# Substitutions in a minibinder against a helix-turn-helix protein

The target was a helix-turn-helix domain-containing protein from Actinomycetes.

Target sequence: MTTNPSDTDDEFLNSTQCEQLTGTPESTWRYWASIGKGPASFKLGRRRVWRKSAILAWIAEQEQAAS

Starting binder: HNLINRFLDKKRFNKVKKRAKEVEVIRIHFAPDDGDVFIVFIFKSGEEFPIELKEKLSPKKDAKLLKELKKELIKALQ

Folding the sequences together gives this model.
């Protein structure tokens, strides 16, 4: 809850950077966005980006569901 | 043969070819925002394997081309 400094340091990743972070192919990231699945994304100008914190939160949810 | 090389990443399609007998459905998905097009291979397990086309295509203007691409994909996996 009190992670505001990390929120202000948050990164915005494009689909290539999402692949570099997670190993999941960049085309999968773009596909998920187009169908409303995967970590939340939004348009920053003309480019779609994901907040790094949203990616990490989504991964944590997948880990919880697997346990 | 020529359409697959034109439109799909070779490394990604090779991964699908290794599992060709598992492929149950080949679906074309048109992204609503950008005109991006995906070929989505759906395996018998229900797993989806999307490959984005290297070019943007229109479902109306490029219908023949997409039909031919799908035919090539079916042939390459059979």
């Amino acid at each position: 809850m009190t992670t505001n400094p990390s929120d202000t340091d948050d990164e915005f990743l494009n689909s290539t950077q999402c692949e570099q972070l997670t190993g999941t192919p960049e085309s999968t990231w773009r596909y998920w966005a187009s169908i409303g699945k995967g970590p939340a994304s939004f348009k920053l100008g003309r480019r779609r980006v994901w907040r790094k914190s949203a990616i990490l939160a989504w991964i944590a949810e997948q880990e919880q569901a697997a346990s | 043969h020529n359409l697959i090389n034109r439109f799909l990443d070779k490394k990604r399609f090779n991964k699908v070819k290794k599992r060709a007998k598992e492929v149950e459905v080949i679906r074309i998905h048109f992204a609503p925002d950008d005109g991006d097009v995906f070929i989505v291979f759906i395996f018998k397990s229900g797993e989806e394997f999307p490959i984005e086309l290297k070019e943007k295509l229109s479902p109306k203007k490029d219908a023949k081309l997409l039909k031919e691409l799908k035919k090539e994909l079916i042939k390459a996996l059979q």

Every statement about binding is a prediction drawn from a modeled interface, and neither structures nor outcomes were measured.

## The binder's loops and third strand

Variant 1, with threonine in place of the binder's Pro59, was predicted to bind about as well as the starting design. The start had no reliable placement on the target, and the new loop threonine found no lasting partner there. The start remained the running best.

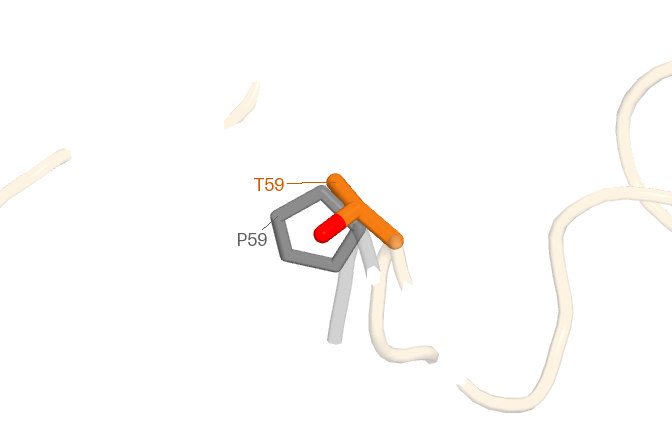
Threonine in place of Pro59, with no target residue near enough to draw; close-ups show old side chains gray, new ones orange and target residues blue. Here and below, any dashes link polar atoms that lie close in one sampled model; the text follows the consensus of the predictions, so the two can differ.

Variant 2 put glutamate in place of Asp33, and predicted binding was again essentially unchanged. This lengthened a loop side chain while preserving its charge, but the binder still had no dependable position. The substitution was dropped.

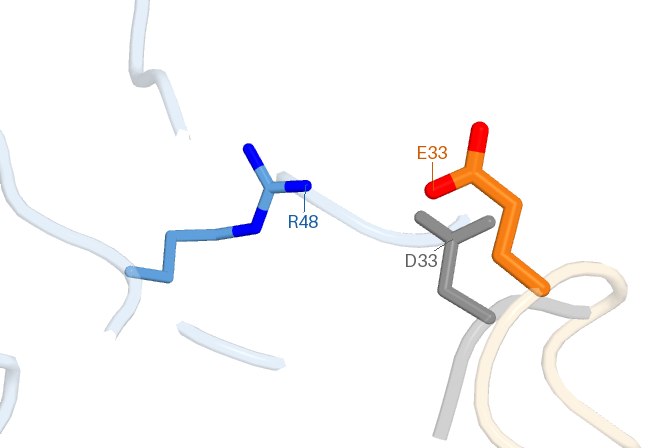
Glutamate in place of Asp33, with the target's Arg48.

Variant 3 combined histidine in place of Phe49, methionine in place of Glu52 and glutamate in place of Lys61, and was predicted to bind better. The binder now took a defined position, with Met52 of its third strand resting against the target's Ser27 and Arg30. Methionine's flexible, nonpolar chain can lie along the hydrocarbon part of an arginine. His49 and Glu61 made no consistent contact, although that does not establish Met52 as the sole cause. All three were carried forward in the new running best.

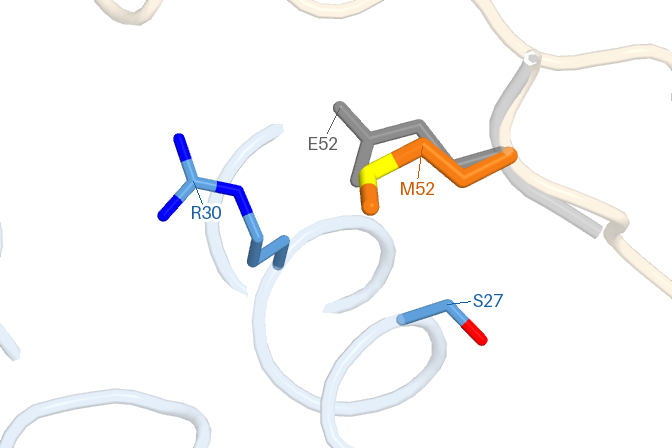
Methionine in place of Glu52, with the target's Ser27 and Arg30.

## Around the target's Arg30, Lys43 and Arg48

Variant 4 had asparagine in place of His29 and tryptophan in place of both Asp34 and Asp36. It was predicted to bind far worse. In the running best, His29 lay against the target's Tyr31 and hydrogen-bonded to its Ser34. Asp34 formed salt bridges with the target's Lys43 and Arg48, and Asp36 with its Arg30. The variant had no reliable placement, plausibly because bulky, neutral rings could not replace acids beside these positive charges, though losing His29 may also have mattered.

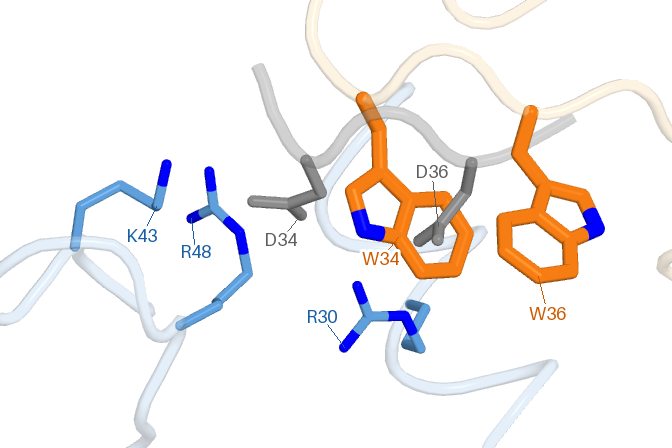
Tryptophan in place of Asp34 and Asp36, laid onto the earlier design's pose, with the target's Arg30, Lys43 and Arg48.

Variant 5 carried aspartate in place of Ser45, phenylalanine in place of both His49 and Leu57, and lysine in place of Glu61, and was predicted to bind worse. None of these positions held a steady contact before or after. Elsewhere, the binder's Arg12 gained a hydrogen bond to the target's Thr28, but the Asp33 backbone lost its bond to the target's Lys43. Asp34 and Asp36 also stopped packing against the target's Arg48 and Arg30, respectively. The effect seemed indirect and could not be assigned to one substitution.

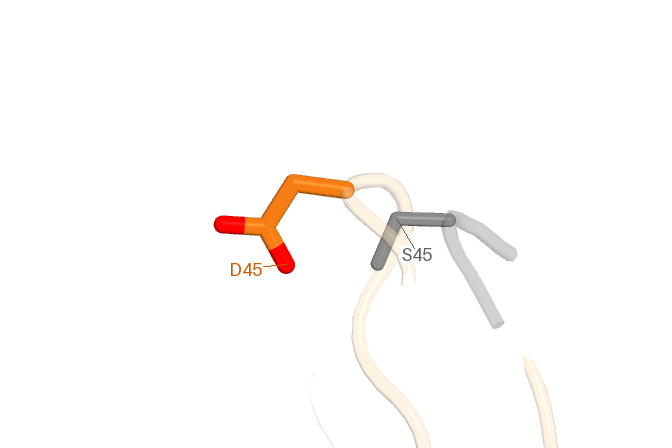
Aspartate in place of Ser45, with no target residue near enough to draw.

With glycine in place of Arg12 and glutamine in place of both Asp33 and Asp36, variant 6 was predicted to bind worse. Arg12, in the binder's second helix, had rested on the target's Pro25 and hydrogen-bonded to its Ser27. Asp33 had bonded to Lys43 through its backbone, while Asp36 had paired with Arg30. No trustworthy arrangement remained. Glutamine lacks the charge for a salt bridge and glycine can loosen a helix, so either might have contributed.

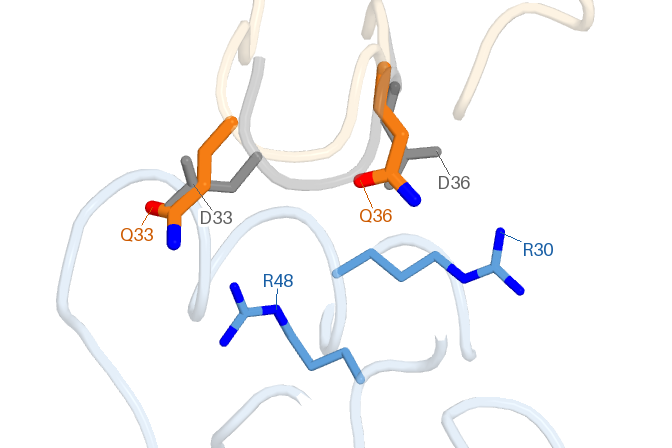
Glutamine in place of Asp33 and Asp36, with the target's Arg30 and Arg48.

## Along the target helix and the neighboring basic residues

Phenylalanine in place of the binder's Arg27 gave variant 7, which was predicted to bind worse. Both side chains only grazed the target's Tyr31 from the first strand, so the new ring gained no real aromatic packing. The binder's Pro50 picked up contacts with the target's Ser27 and Thr28. However, Asp33 lost its backbone bond to Lys43, Asp36 its packing on Arg30, and Met52 its packing on Ser27. The binder appeared to have shifted unfavorably.

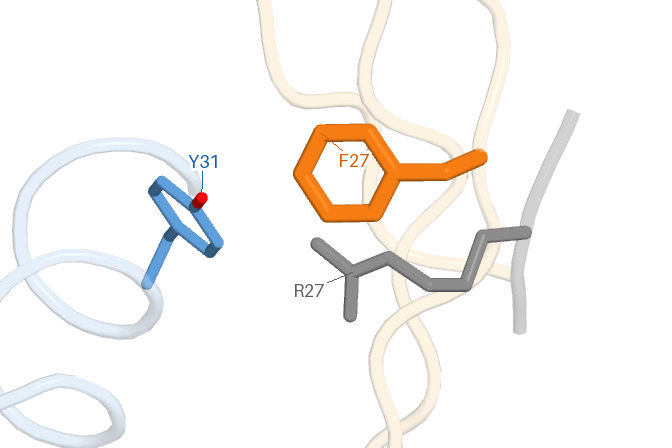
Phenylalanine in place of Arg27, with the target's Tyr31.

Variant 8, with threonine in place of Asp34, was also predicted to bind worse. Aspartate had lain against the target's Arg48 and formed salt bridges with both it and Lys43. With threonine, the binder had no reliable placement. Because this substitution came alone, it suggested that a small polar group was insufficient here and that the negative charge mattered.

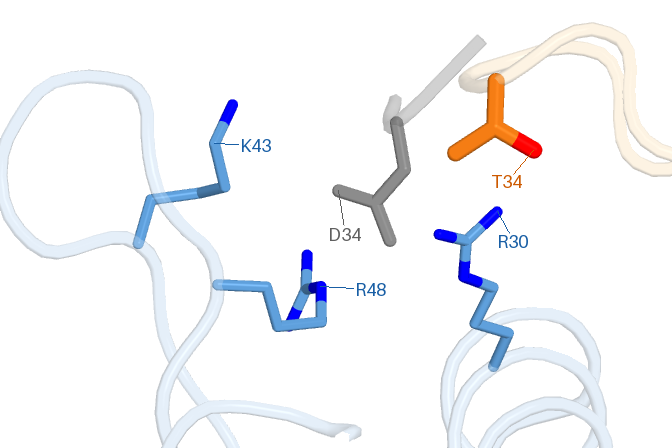
Threonine in place of Asp34, with the target's Arg30, Lys43 and Arg48.

Variant 9 placed glutamine in place of Met52, and its predicted binding was far worse. Methionine had packed against the target's Ser27 and Arg30, whereas glutamine left the binder without a settled position. The two are similar in length, but glutamine ends in a polar amide that is costly to shield from water. Since the original glutamate had also gone with an unsettled binder, this site seemed to favor a nonpolar chain.

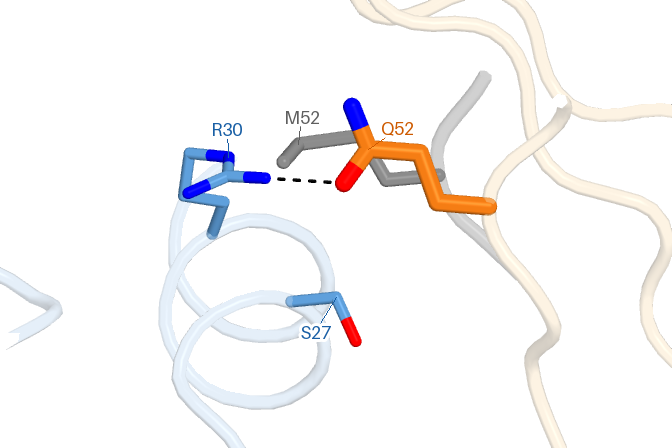
Glutamine in place of Met52, with the target's Ser27 and Arg30.

Variant 10, with glutamate in place of Arg12, was predicted to bind better. Glutamate kept the packing against the target's Pro25 but gave up arginine's hydrogen bond to Ser27. Meanwhile, the Met52 backbone gained a bond to Ser27, and Asp34 gained a salt bridge with the target's Arg30. A shorter, negative side chain may have let the binder settle more comfortably against this positively charged surface. This became the running best.

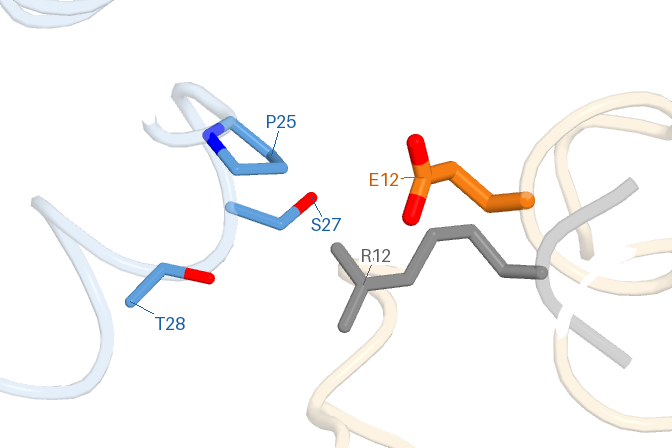
Glutamate in place of Arg12, with the target's Pro25, Ser27 and Thr28.

Variant 11 introduced asparagine in place of Asp34, leucine in place of Phe38 and aspartate in place of Ile51, and was predicted to bind far worse. Asp34 had paired with the target's Arg30, Lys43 and Arg48. Phe38, on the second strand, had lain against the target's Arg30 and Tyr31, while Ile51 only brushed its Ser27. The variant could not be placed reliably. It had lost a charge and a broad ring, and gained an acid poorly suited to a strand, but these effects could not be separated.

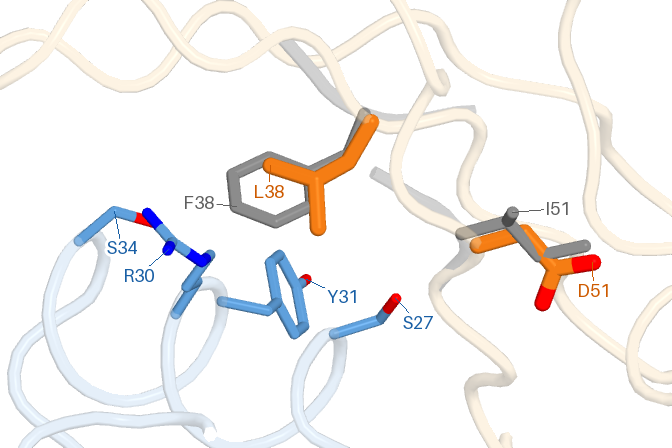
Leucine in place of Phe38 and aspartate in place of Ile51, with the target's Ser27, Arg30, Tyr31 and Ser34.

## The periphery of the interface

Variant 12 had aspartate in place of Leu57 and was predicted to bind better. Neither residue made steady contact with the target from this loop, so contacts did not explain the gain. Aspartate may have suited the loop's shape or improved the overall charge balance. It was kept in the new running best.

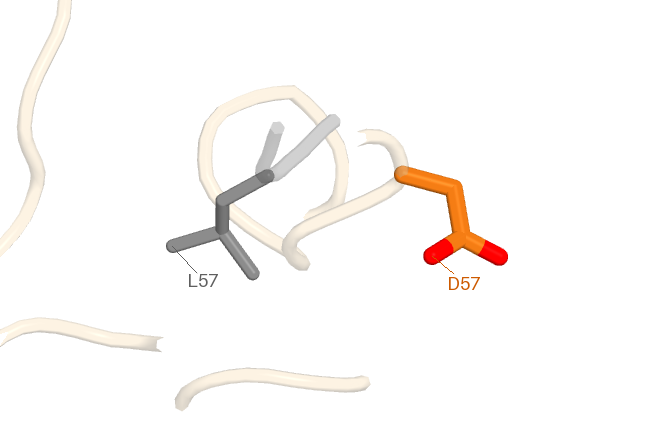
Aspartate in place of Leu57, with the old binder laid onto the new pose and no target residue near enough to draw.

Variant 13 brought leucine in place of Lys17, tyrosine in place of Phe30, tryptophan in place of Val37 and glutamate in place of Lys60. It too was predicted to bind better. None of these binder positions touched the target consistently, before or after. Removing lysines made the binder more negative, and the aromatic substitutions may have supported its strands, but both explanations were speculative. All four passed into the running best.

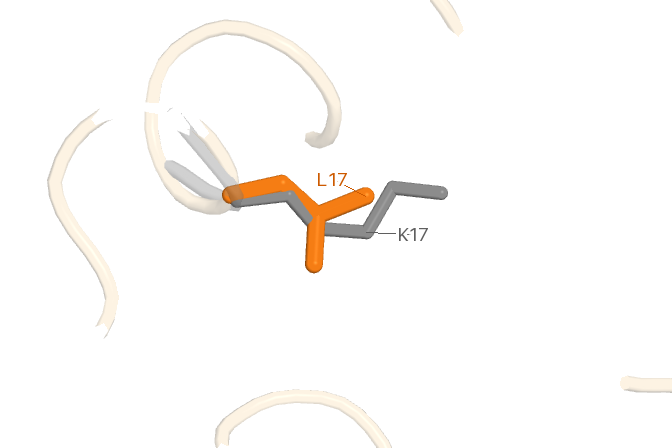
Leucine in place of Lys17, with no target residue near enough to draw.

## The target's Tyr31 and the salt bridges

Variant 14 combined glutamate in place of both Arg27 and Asp36, aspartate in place of Glu48 and valine in place of Ile51. It was predicted to bind far worse. In the running best, Arg27 and Glu48 both hydrogen-bonded to the target's Tyr31, and Glu48 also packed against it. Glu27 lost contact, and the shorter Asp48 scarcely reached the tyrosine. Glu36 kept the salt bridge with the target's Arg30 and packed against it, while Val51 brushed Ser27 as isoleucine had. Elsewhere, Glu12 stopped packing on the target's Pro25, and Met52 on its Ser27. The weakened hold on Tyr31 was a plausible cause, and it showed that adding negative charge was not enough in itself.

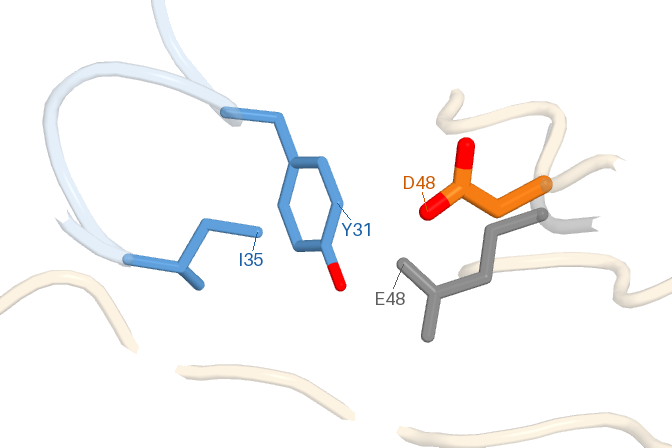
Aspartate in place of Glu48, with the target's Tyr31 and Ile35.

Variant 15 had tryptophan in place of Glu12, serine in place of Asp33, arginine in place of Glu48 and valine in place of Ile51, and was predicted to bind far worse. Trp12 lost the contact with the target's Pro25. Ser33 kept the backbone bond to the target's Lys43 and added a hydrogen bond to its Arg48. The binder's new Arg48 still bonded to Tyr31 but no longer packed against it, and Val51 still only grazed Ser27. The binder's Arg27 lost its bond to Tyr31, and the backbone bond to Ser27 passed from Met52 to Pro50. The new bonds apparently did not offset the lost packing and negative charge.

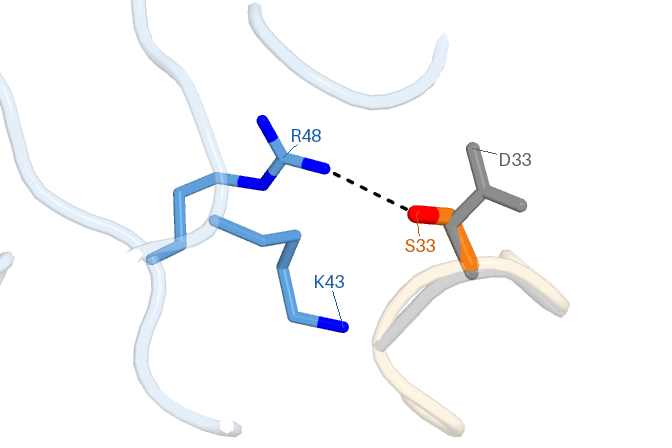
Serine in place of Asp33, with the target's Lys43 and Arg48.

With glycine in place of Asp36, variant 16 was predicted to bind far worse. The salt bridge from this position to the target's Arg30 disappeared. Although Asp34 gained packing against the target's Ser34, it lost its salt bridges to Arg30 and Lys43, and Asp33 lost its backbone bond to Lys43. This suggested that Asp36 both gripped the target and helped position the adjacent loop.

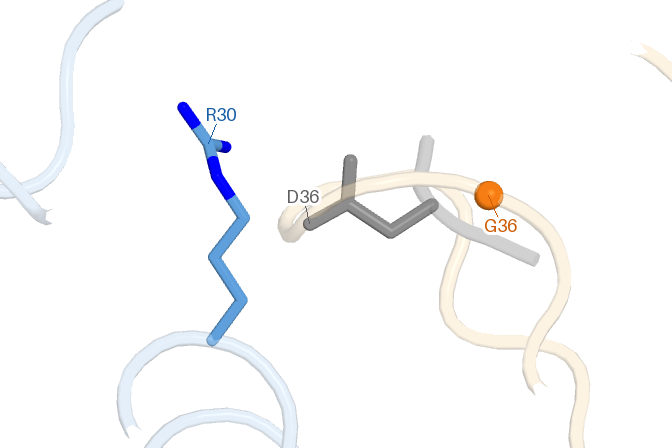
Glycine in place of Asp36, with the target's Arg30.

## The interface as a whole

The best design overall was variant 13, which included the substitutions of variants 3, 10 and 12. It had a confidently modeled interface and was predicted to bind far better than the start.

Final binder: HNLINRFLDKKEFNKVLKRAKEVEVIRIHYAPDDGDWFIVFIFKSGEEHPIMLKEKDSPEEDAKLLKELKKELIKALQ

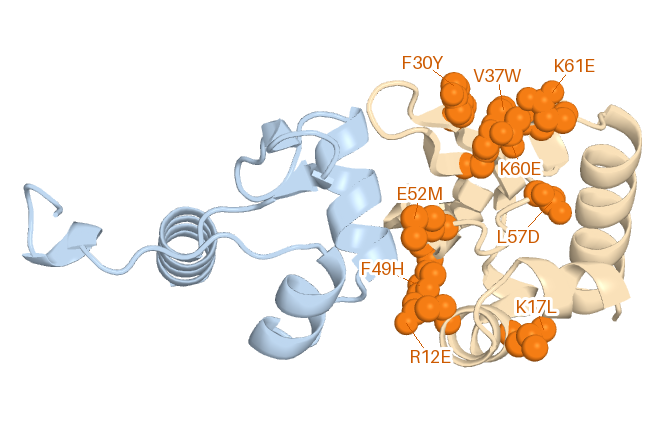
The final complex, with the target pale blue, the binder pale orange and side chains that differ from the start as orange spheres.

The predictions favored acids facing the target's Arg30, Lys43 and Arg48. The binder's Asp34 and Asp36 supplied the salt bridges, supported by the backbone of Asp33. They also favored nonpolar methionine at binder position 52, against the target's Ser27 and Arg30, and glutamate over arginine at position 12, beside its Pro25.

The target's Tyr31 was the other focus. The binder's His29, Phe38, Val40, Glu48 and Pro50 packed around it, while Arg27 and Glu48 were long enough to hydrogen-bond to it. Several of these were changed only in combination or not at all, so their individual importance remained uncertain.

The predictions argued most directly against neutral residues at binder positions 34 and 36, a polar side chain at 52 and phenylalanine at 27. Less certainly, they argued against shortening Glu48 or reversing its charge. Substitutions away from the contact surface could help, but the favored designs preserved both the salt bridges and the packing along the target's helix.